User: The target is polyhydroxyalkanoic acid synthase from unclassified Xanthomonadales.

Target sequence: MATWTVSRSSNRPGGFWHDRRVRSQTGTTMSQISIIRKHDKSMKAAKSAVNKVAAAIAKKFSVEHQWEDNILHFSRSGVDGHIALSQGQVEVHVKLGFLLMFIREPVATEIERVLDKEFG

Starting minibinder: HPLTARERLFRAIVRFVRIAGRKLRAARRLAKISPRAGRRAFDRLVREMERTLDRVERWMEANPELTPEDHKLYRDALDFAELIYILFN

Computed backbone of the complex, before any changes:
Amino acid sequence: MATWTVSRSSNRPGGFWHDRRVRSQTGTTMSQISIIRKHDKSMKAAKSAVNKVAAAIAKKFSVEHQWEDNILHFSRSGVDGHIALSQGQVEVHVKLGFLLMFIREPVATEIERVLDKEFG
Amino acid sequence: HPLTARERLFRAIVRFVRIAGRKLRAARRLAKISPRAGRRAFDRLVREMERTLDRVERWMEANPELTPEDHKLYRDALDFAELIYILFN
Repeated sequence: MATWTVSRSSNRPGGFWHDRRVRSQTGTTMSQISIIRKHDKSMKAAKSAVNKVAAAIAKKFSVEHQWEDNILHFSRSGVDGHIALSQGQVEVHVKLGFLLMFIREPVATEIERVLDKEFG
Repeated sequence: HPLTARERLFRAIVRFVRIAGRKLRAARRLAKISPRAGRRAFDRLVREMERTLDRVERWMEANPELTPEDHKLYRDALDFAELIYILFN
């Protein structure tokens, strides 16, 4: 069994690494996912649907998530994203770490599948 | 002029993720046609990733001048490999 799949993940806050991107060049090759869907739900029903999407994403990708107003933020090492909810529209935006650009499409496909289950 | 250890590591890791990402997409496509064939292709990919990452780790041990930033690049490759596993399963 591959030892790296046993989750050598470290969950450190990493405060002293706050500015290791000295040249601000870590973003020169950033990969992003943007998915937008229209909806005709009430805001209450839409928020319930977003909670289900967030739970599915968290279960699949082991992300942490929390609401801030009508925006649900989620993150893990190498993945930072949010779901922005408004009247008639839901948007999912994800930033991927440099190396993850080579699997952007599979990640986007999985997120679209989960989103469409609730907003499709 | 010759590549530094850092440059050699960077090239090896980028090549690793590029090839593994391509093979993941191929295995997922194959799994839609034949779940067993897709599973076999994925299992082969996992073994290939393990061998490559072990080889890189051993090479890094032989190059003690590598910096914490270089070791972080390797850890990011391990995170990538974990996501490869997640995305197929």

Expert: All structures and outcomes here are computed predictions, with nothing measured experimentally.

User: The first variant is Val17Gln/Ile86Lys/Leu87Ala. In binder helix 1, Val17 touches target Leu99 and Phe102. In helix 3, Ile86 meets target Lys60 and Phe61, and Leu87 sits among target Phe61, Ile103, Pro106 and Val107. What happens?

Expert: It ranks far lower than the start, which remains the working design. No reliable bound arrangement emerges, so the new contacts are unknown. Making two hydrophobic side chains polar and shortening a third probably removes too much nonpolar packing.

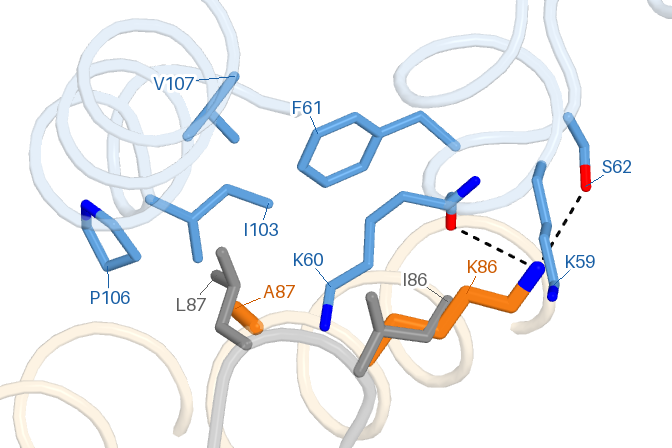
Ile86Lys/Leu87Ala, with old side chains in gray, new ones in orange, and target residues including Lys60, Phe61 and Ile103 in blue. Throughout, dashed lines are the polar contacts of just the one model drawn; the text goes by what most predictions agree on, which may be fewer bonds.

User: What about Phe10Tyr/Leu53Ile/Glu69Leu? Phe10 in helix 1 rests on target Phe98, Leu53 in helix 2 rests on target Trp4, and Glu69 in helix 3 has no regular partner.

Expert: Predicted binding is about the same, and the working design stays. Tyr10 keeps target Phe98, while the binder shifts and Ile53 meets target Phe16 and Trp17. Binder Glu82 also gains a salt bridge to target Arg21. The substitutions at 10 and 53 are conservative, which may explain the tolerance.

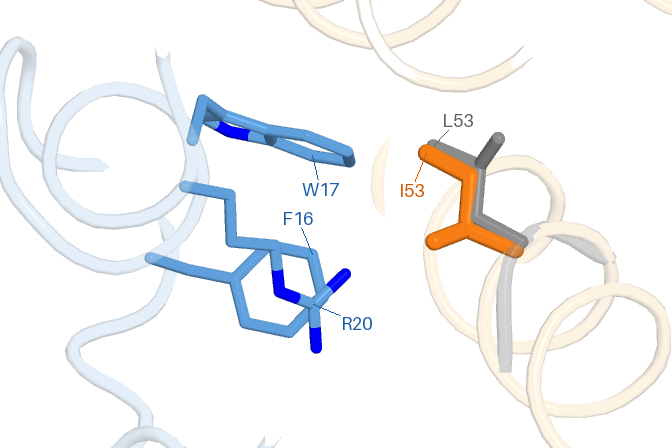
Leu53Ile beside target Phe16, Trp17 and Arg20, with the old binder overlaid on the new pose.

User: How does Arg18Glu/Leu87Glu fare? Arg18 in helix 1 lies against target Phe102, and Leu87 occupies the patch around target Ile103.

Expert: It is predicted to bind far worse and cannot be placed reliably. Burying a carboxylate in that hydrophobic patch is likely costly, though the charge reversal at 18 may contribute.

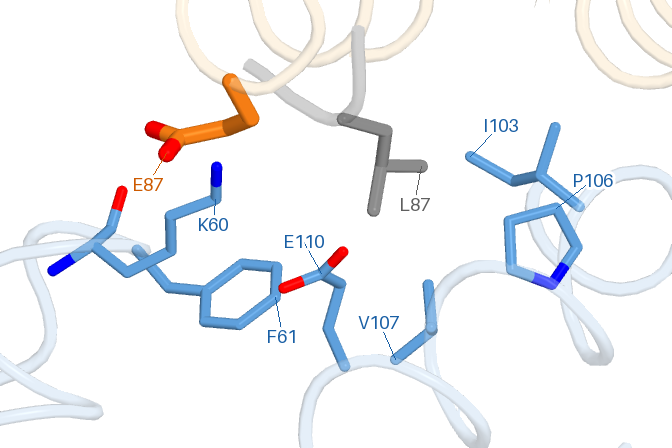
Leu87Glu overlaid on the earlier pose, near target Phe61, Ile103, Pro106 and Val107.

User: And Pro68Ala/Glu82Ile/Asn89Leu? In helix 3, Pro68 has no lasting contact and Glu82 forms a salt bridge with target Arg76. The binder's terminal Asn89 grazes target Lys60.

Expert: The modelled interaction gets much weaker, with no dependable structure to inspect. Isoleucine cannot form the salt bridge, a plausible cause, although the three substitutions cannot be separated.

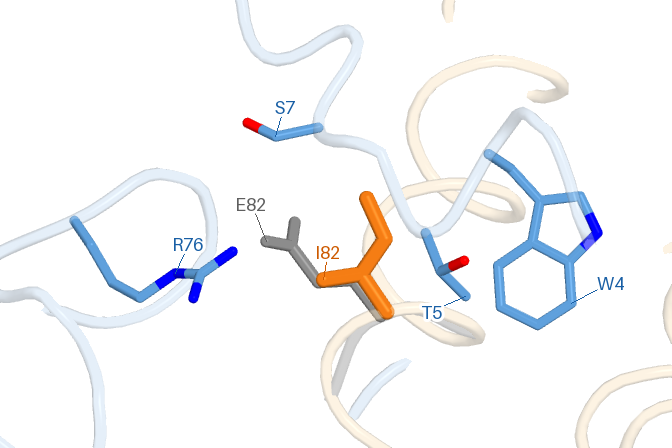
Glu82Ile overlaid on the earlier pose, near target Trp4, Thr5 and Arg76.

User: What does Arg25Tyr/Ile84Tyr/Leu87Glu do? Arg25 in helix 1 hydrogen-bonds to the target's Phe102 backbone and leans on its Pro106. In helix 3, Ile84 brushes target Ile103, which Leu87 contacts more fully.

Expert: Predicted binding is far weaker, and the binder's placement is uncertain. Glutamate at 87 is again a suspect, but the tyrosines could also disrupt the backbone hydrogen bond or crowd the interface.

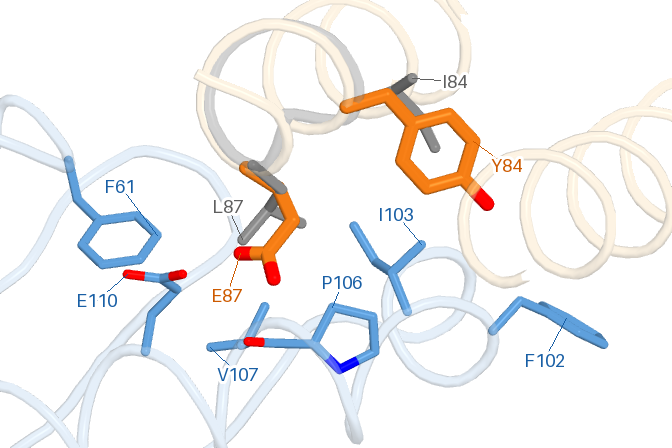
Ile84Tyr/Leu87Glu overlaid on the earlier pose, near target Phe61, Ile103 and Pro106.

User: Next is Arg18Ile/Asp79Asn/Phe80Asp. Arg18 touches target Phe102. In helix 3, Asp79 hydrogen-bonds to target Ser77, and Phe80 lies on target Leu100 and Ile103.

Expert: This ranks far lower and yields no trustworthy complex. The likeliest problem is Phe80Asp, which offers a short, charged side chain to two hydrophobic target residues, though it is not tested alone.

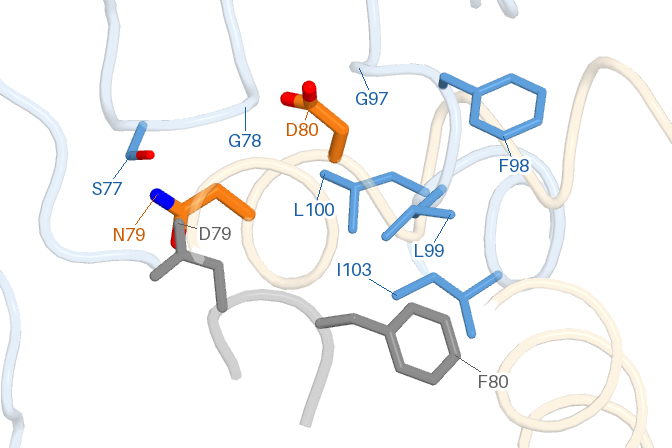
Asp79Asn/Phe80Asp overlaid on the earlier pose, near target Ser77, Leu100 and Ile103.

User: How about Glu69Ala/Leu78Met, both in helix 3? Only Leu78 has a consistent partner, target Trp4.

Expert: The ranking hardly moves, so the start is still the working design. Ala69 makes no stable contact, and Met78 only skims target Trp4 and Arg8. Close packing at 78 therefore seems dispensable.

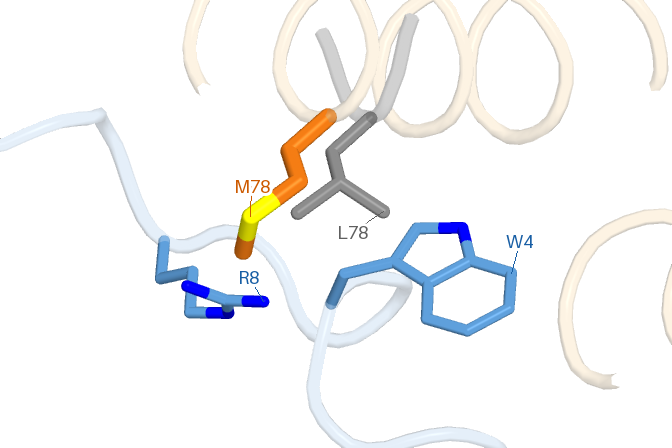
Leu78Met beside target Trp4 and Arg8.

User: What comes of Leu24Glu/Glu50Arg/Glu82Gly? Leu24 in helix 1 touches target Pro106, Glu50 in helix 2 touches target Ala2, and Glu82 pairs with target Arg76.

Expert: It is predicted to bind much worse. In a shifted pose, Glu24 hardly reaches target Pro106, while Arg50 lies on target Trp4 and Gly82 just grazes it. Binder Asp79 trades target Ser77 for Arg76, Arg25 loses target Pro106, and Arg28 loses its salt bridge to target Glu110. A looser hold by helix 1 may add to the cost of putting flexible glycine in helix 3.

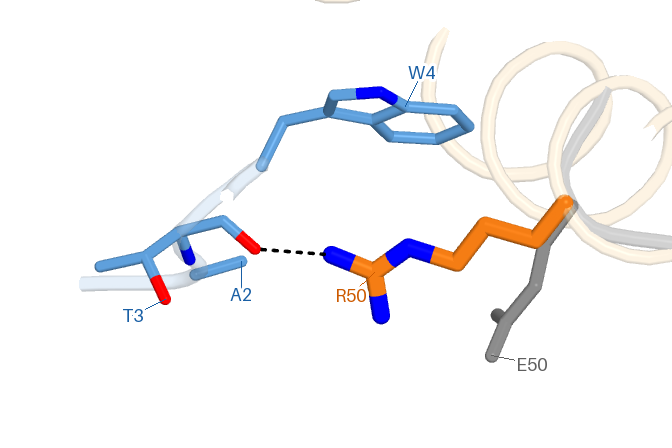
Glu50Arg beside target Ala2, Thr3 and Trp4, with the old binder overlaid on the new pose.

User: And Val14Tyr/Trp59Phe? Val14 in helix 1 touches target Phe98, while Trp59 in helix 2 has no persistent contact.

Expert: The modelled interaction gets stronger, and this becomes the working design. Tyr14 reaches both Phe98 and Phe102 on the target, whereas Phe59 still lacks a partner. Added aromatic packing could explain the gain, but so could an effect of Phe59 within the binder.

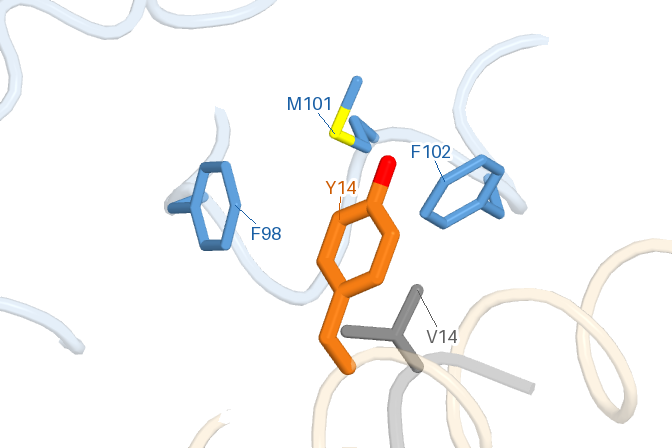
Val14Tyr beside target Phe98, Met101 and Phe102.

User: What about Val17Ala/Leu83Phe? Val17 touches target Leu99 and Phe102, and Leu83 in helix 3 sits among target Phe61, Arg76, Leu100 and Ile103.

Expert: It ranks higher, and both substitutions join the working design. Both positions keep their partners, and Phe83 adds target Val79. As the binder shifts, its Asp79 forms a salt bridge with target Arg76, while its Leu53 and Ala81 leave target Trp4. The larger ring probably fills the hydrophobic site more fully, and alanine may give helix 1 room to settle.

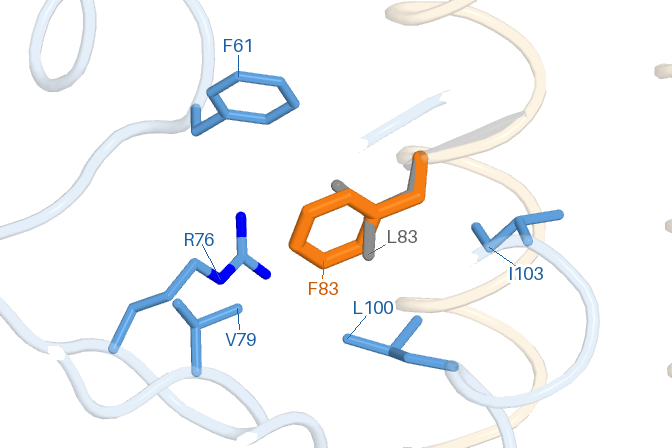
Leu83Phe among target Phe61, Arg76, Val79, Leu100 and Ile103, with the old binder overlaid on the new pose.

User: Then comes Phe83Glu/Ile86Gln. Phe83 fills that site, and Ile86 lies against target Lys60 and Phe61, with a backbone hydrogen bond to the lysine.

Expert: Predicted binding is weaker. Glu83 forms a salt bridge with target Arg76 but loses target Val79 and Ile103, and binder Asp79 loses its own bridge. Gln86 retains only the backbone bond. The new charge pair apparently fails to repay the lost packing.

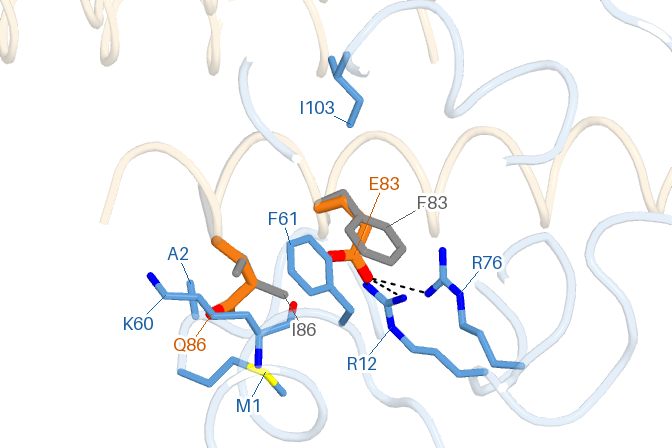
Phe83Glu/Ile86Gln near target Lys60, Phe61 and Arg76, with the old binder overlaid on the new pose.

User: How does Arg18Phe/Glu69Gln compare? Arg18 rests on target Phe102, and Glu69 has no regular partner.

Expert: It ranks about level and is not carried forward. Phe18 keeps the same partner, Gln69 finds none, and a shift returns binder Leu53 and Ala81 to target Trp4. A ring and arginine's long side chain may cover target Phe102 similarly well.

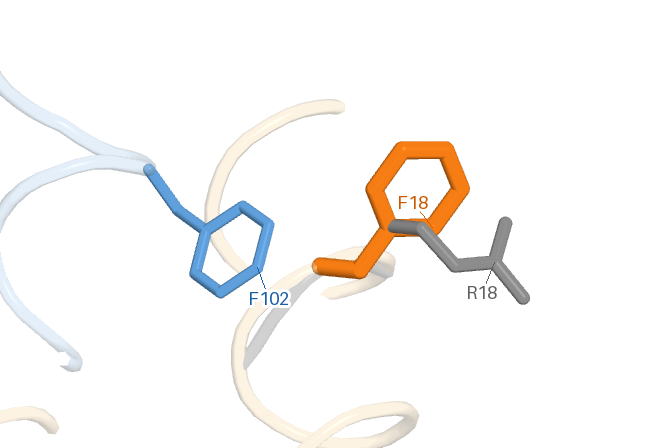
Arg18Phe beside target Phe102, with the old binder overlaid on the new pose.

User: What happens with Tyr14Val/Leu24Met/Asp76Tyr? Tyr14 now touches target Phe98, Met101 and Phe102, and Leu24 touches target Pro106. Asp76 in helix 3 brushes target Ser77 and Leu99.

Expert: The variant is predicted to bind worse. The binder moves, Val14 loses target Met101, Met24 adds target Ile103, and Tyr76 reaches target Trp17 and Phe98. With packing both gained and lost, the contacts offer no clear explanation.

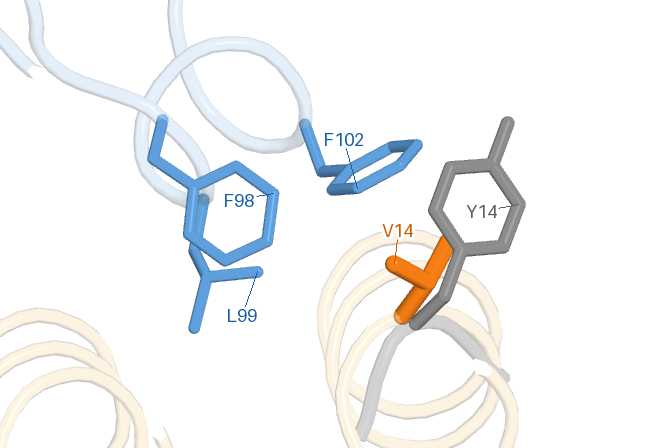
Tyr14Val near target Phe98, Leu99 and Phe102, with the old binder overlaid on the new pose.

User: And Arg18Ile/Arg28Phe? These helix 1 arginines lie on target Phe102 and Pro106, respectively.

Expert: The modelled interaction gets weaker. Both new residues keep those partners, but binder Tyr14 loses target Met101 and Ala17 loses target Leu99, despite gains elsewhere at target Ile103 and Trp4. Helix 1 may sit less well, and removing two positive charges may also matter.

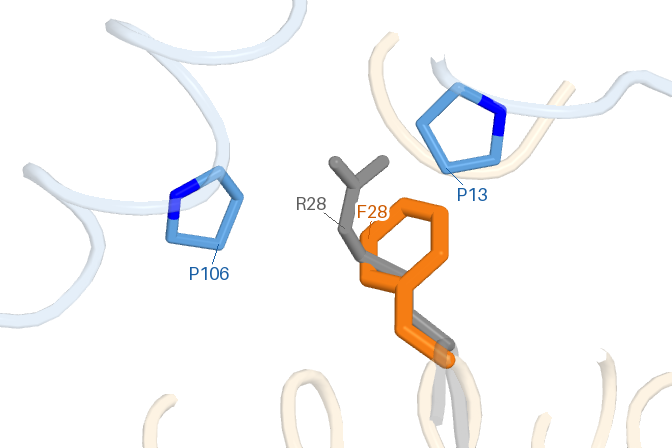
Arg28Phe near target Pro13 and Pro106, with the old binder overlaid on the new pose.

User: What about Ile86Tyr/Asn89Lys? Ile86 contacts target Lys60 and Phe61, and Asn89 just reaches that lysine.

Expert: It ranks lower. Tyr86 keeps its packing and backbone bond with target Lys60 but loses target Phe61, and Lys89 has no lasting contact. Glutamine at 86 also loses that phenylalanine, suggesting the contact is useful. Repulsion between the two lysines is another possibility.

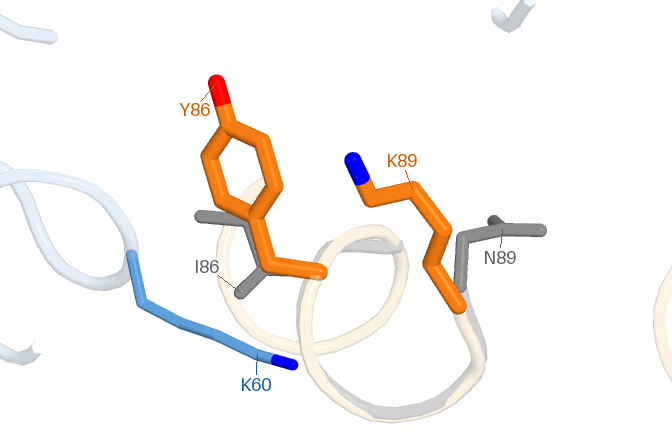
Ile86Tyr/Asn89Lys beside target Lys60, with the old binder overlaid on the new pose.

User: How does Leu87Ser/Asn89Gln fare? Leu87 nestles among target Phe61, Ile103, Pro106 and Val107, while Asn89 grazes target Lys60.

Expert: Predicted binding is far weaker. Ser87 loses target Phe61 and only skims the other three, while Gln89 behaves much like asparagine. Small, polar serine probably leaves the patch poorly covered, consistent with the large drop in every variant that replaces Leu87.

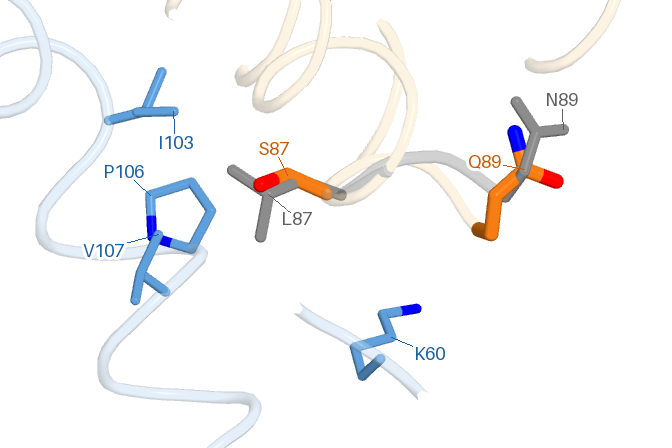
Leu87Ser/Asn89Gln near target Lys60, Ile103, Pro106 and Val107, with the old binder overlaid on the new pose.

User: How about Tyr14Asn/Arg28Gly? In helix 1, Tyr14 spans target Phe98, Met101 and Phe102, and Arg28 rests on target Pro106.

Expert: It ranks lower, leaving the working design unchanged. The binder shifts, Asn14 keeps only target Phe102, and Gly28 has no stable contact. Reduced packing at both sites is a likely cause, and glycine may also make the helix less stable.

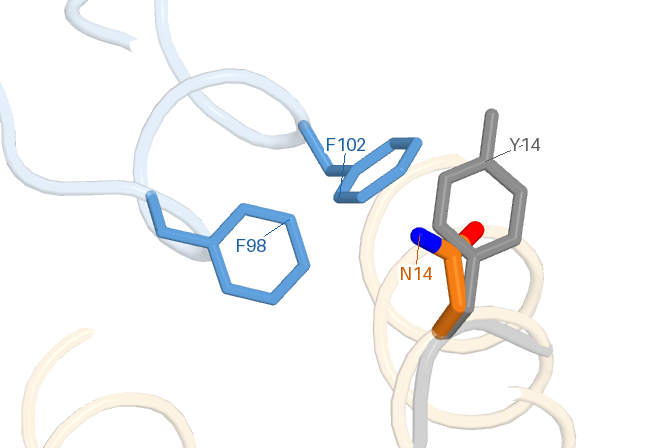
Tyr14Asn beside target Phe98 and Phe102, with the old binder overlaid on the new pose.

User: What does Tyr14Val/Asp79Asn/Ile86Ala do? Tyr14 covers target Phe98, Met101 and Phe102, Asp79 pairs with target Arg76, and Ile86 meets target Lys60 and Phe61.

Expert: It is predicted to bind better and becomes the working design. In a shifted pose, Asn79 hydrogen-bonds to target Arg76 and to the backbone of target Ser77, and lies against that serine. Ala86 keeps target Phe61 and the backbone bond to target Lys60, while Val14 holds target Phe98 and Phe102. An amide can both donate and accept hydrogen bonds, which may suit position 79, but no single substitution can be credited.

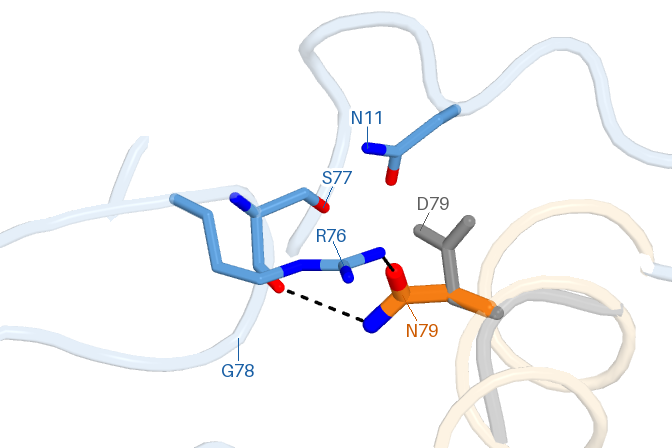
Asp79Asn near target Arg76, Ser77 and Gly78, with the old binder overlaid on the new pose.

User: Which design is best overall?

Expert: That working design, which ranks far higher than the start. It carries Val17Ala/Trp59Phe/Asp79Asn/Leu83Phe/Ile86Ala, with position 14 back to valine.

Its sequence is: HPLTARERLFRAIVRFARIAGRKLRAARRLAKISPRAGRRAFDRLVREMERTLDRVERFMEANPELTPEDHKLYRDALNFAEFIYALFN

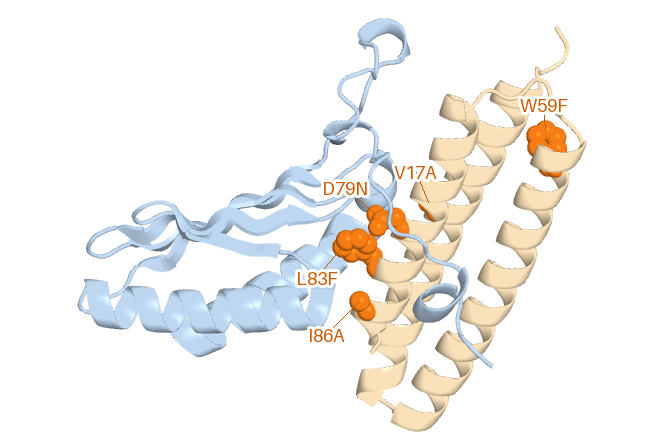
The whole final complex, with the target in pale blue, the binder in pale orange and side chains that differ from the start as orange spheres.

User: What does this target want from a binder?

Expert: The predictions favor large hydrophobic side chains on binder helix 3, with Phe80, Phe83 and Leu87 covering the target surface around Phe61, Leu100, Ile103 and Val107. Position 86 suits a nonpolar residue that keeps target Phe61, and alanine suffices. Alongside, binder Asn79 and Glu82 supply polar partners for target Arg76, with Asn79 also engaging target Ser77.

On helix 1, they favor nonpolar or aromatic residues at 10, 13, 14 and 17 against target Phe98, Leu99 and Phe102, and arginine or phenylalanine at 18. Binder Leu24, Arg25 and Arg28 surround target Pro106, with Arg28 also forming a salt bridge to target Glu110, while helix 2 covers target Trp4.

They disfavor acidic residues at 80, 83 or 87, shrinking Leu87, and replacing Glu82 or Arg28. Since every variant combines substitutions, these preferences remain inferences, best supported at Leu87.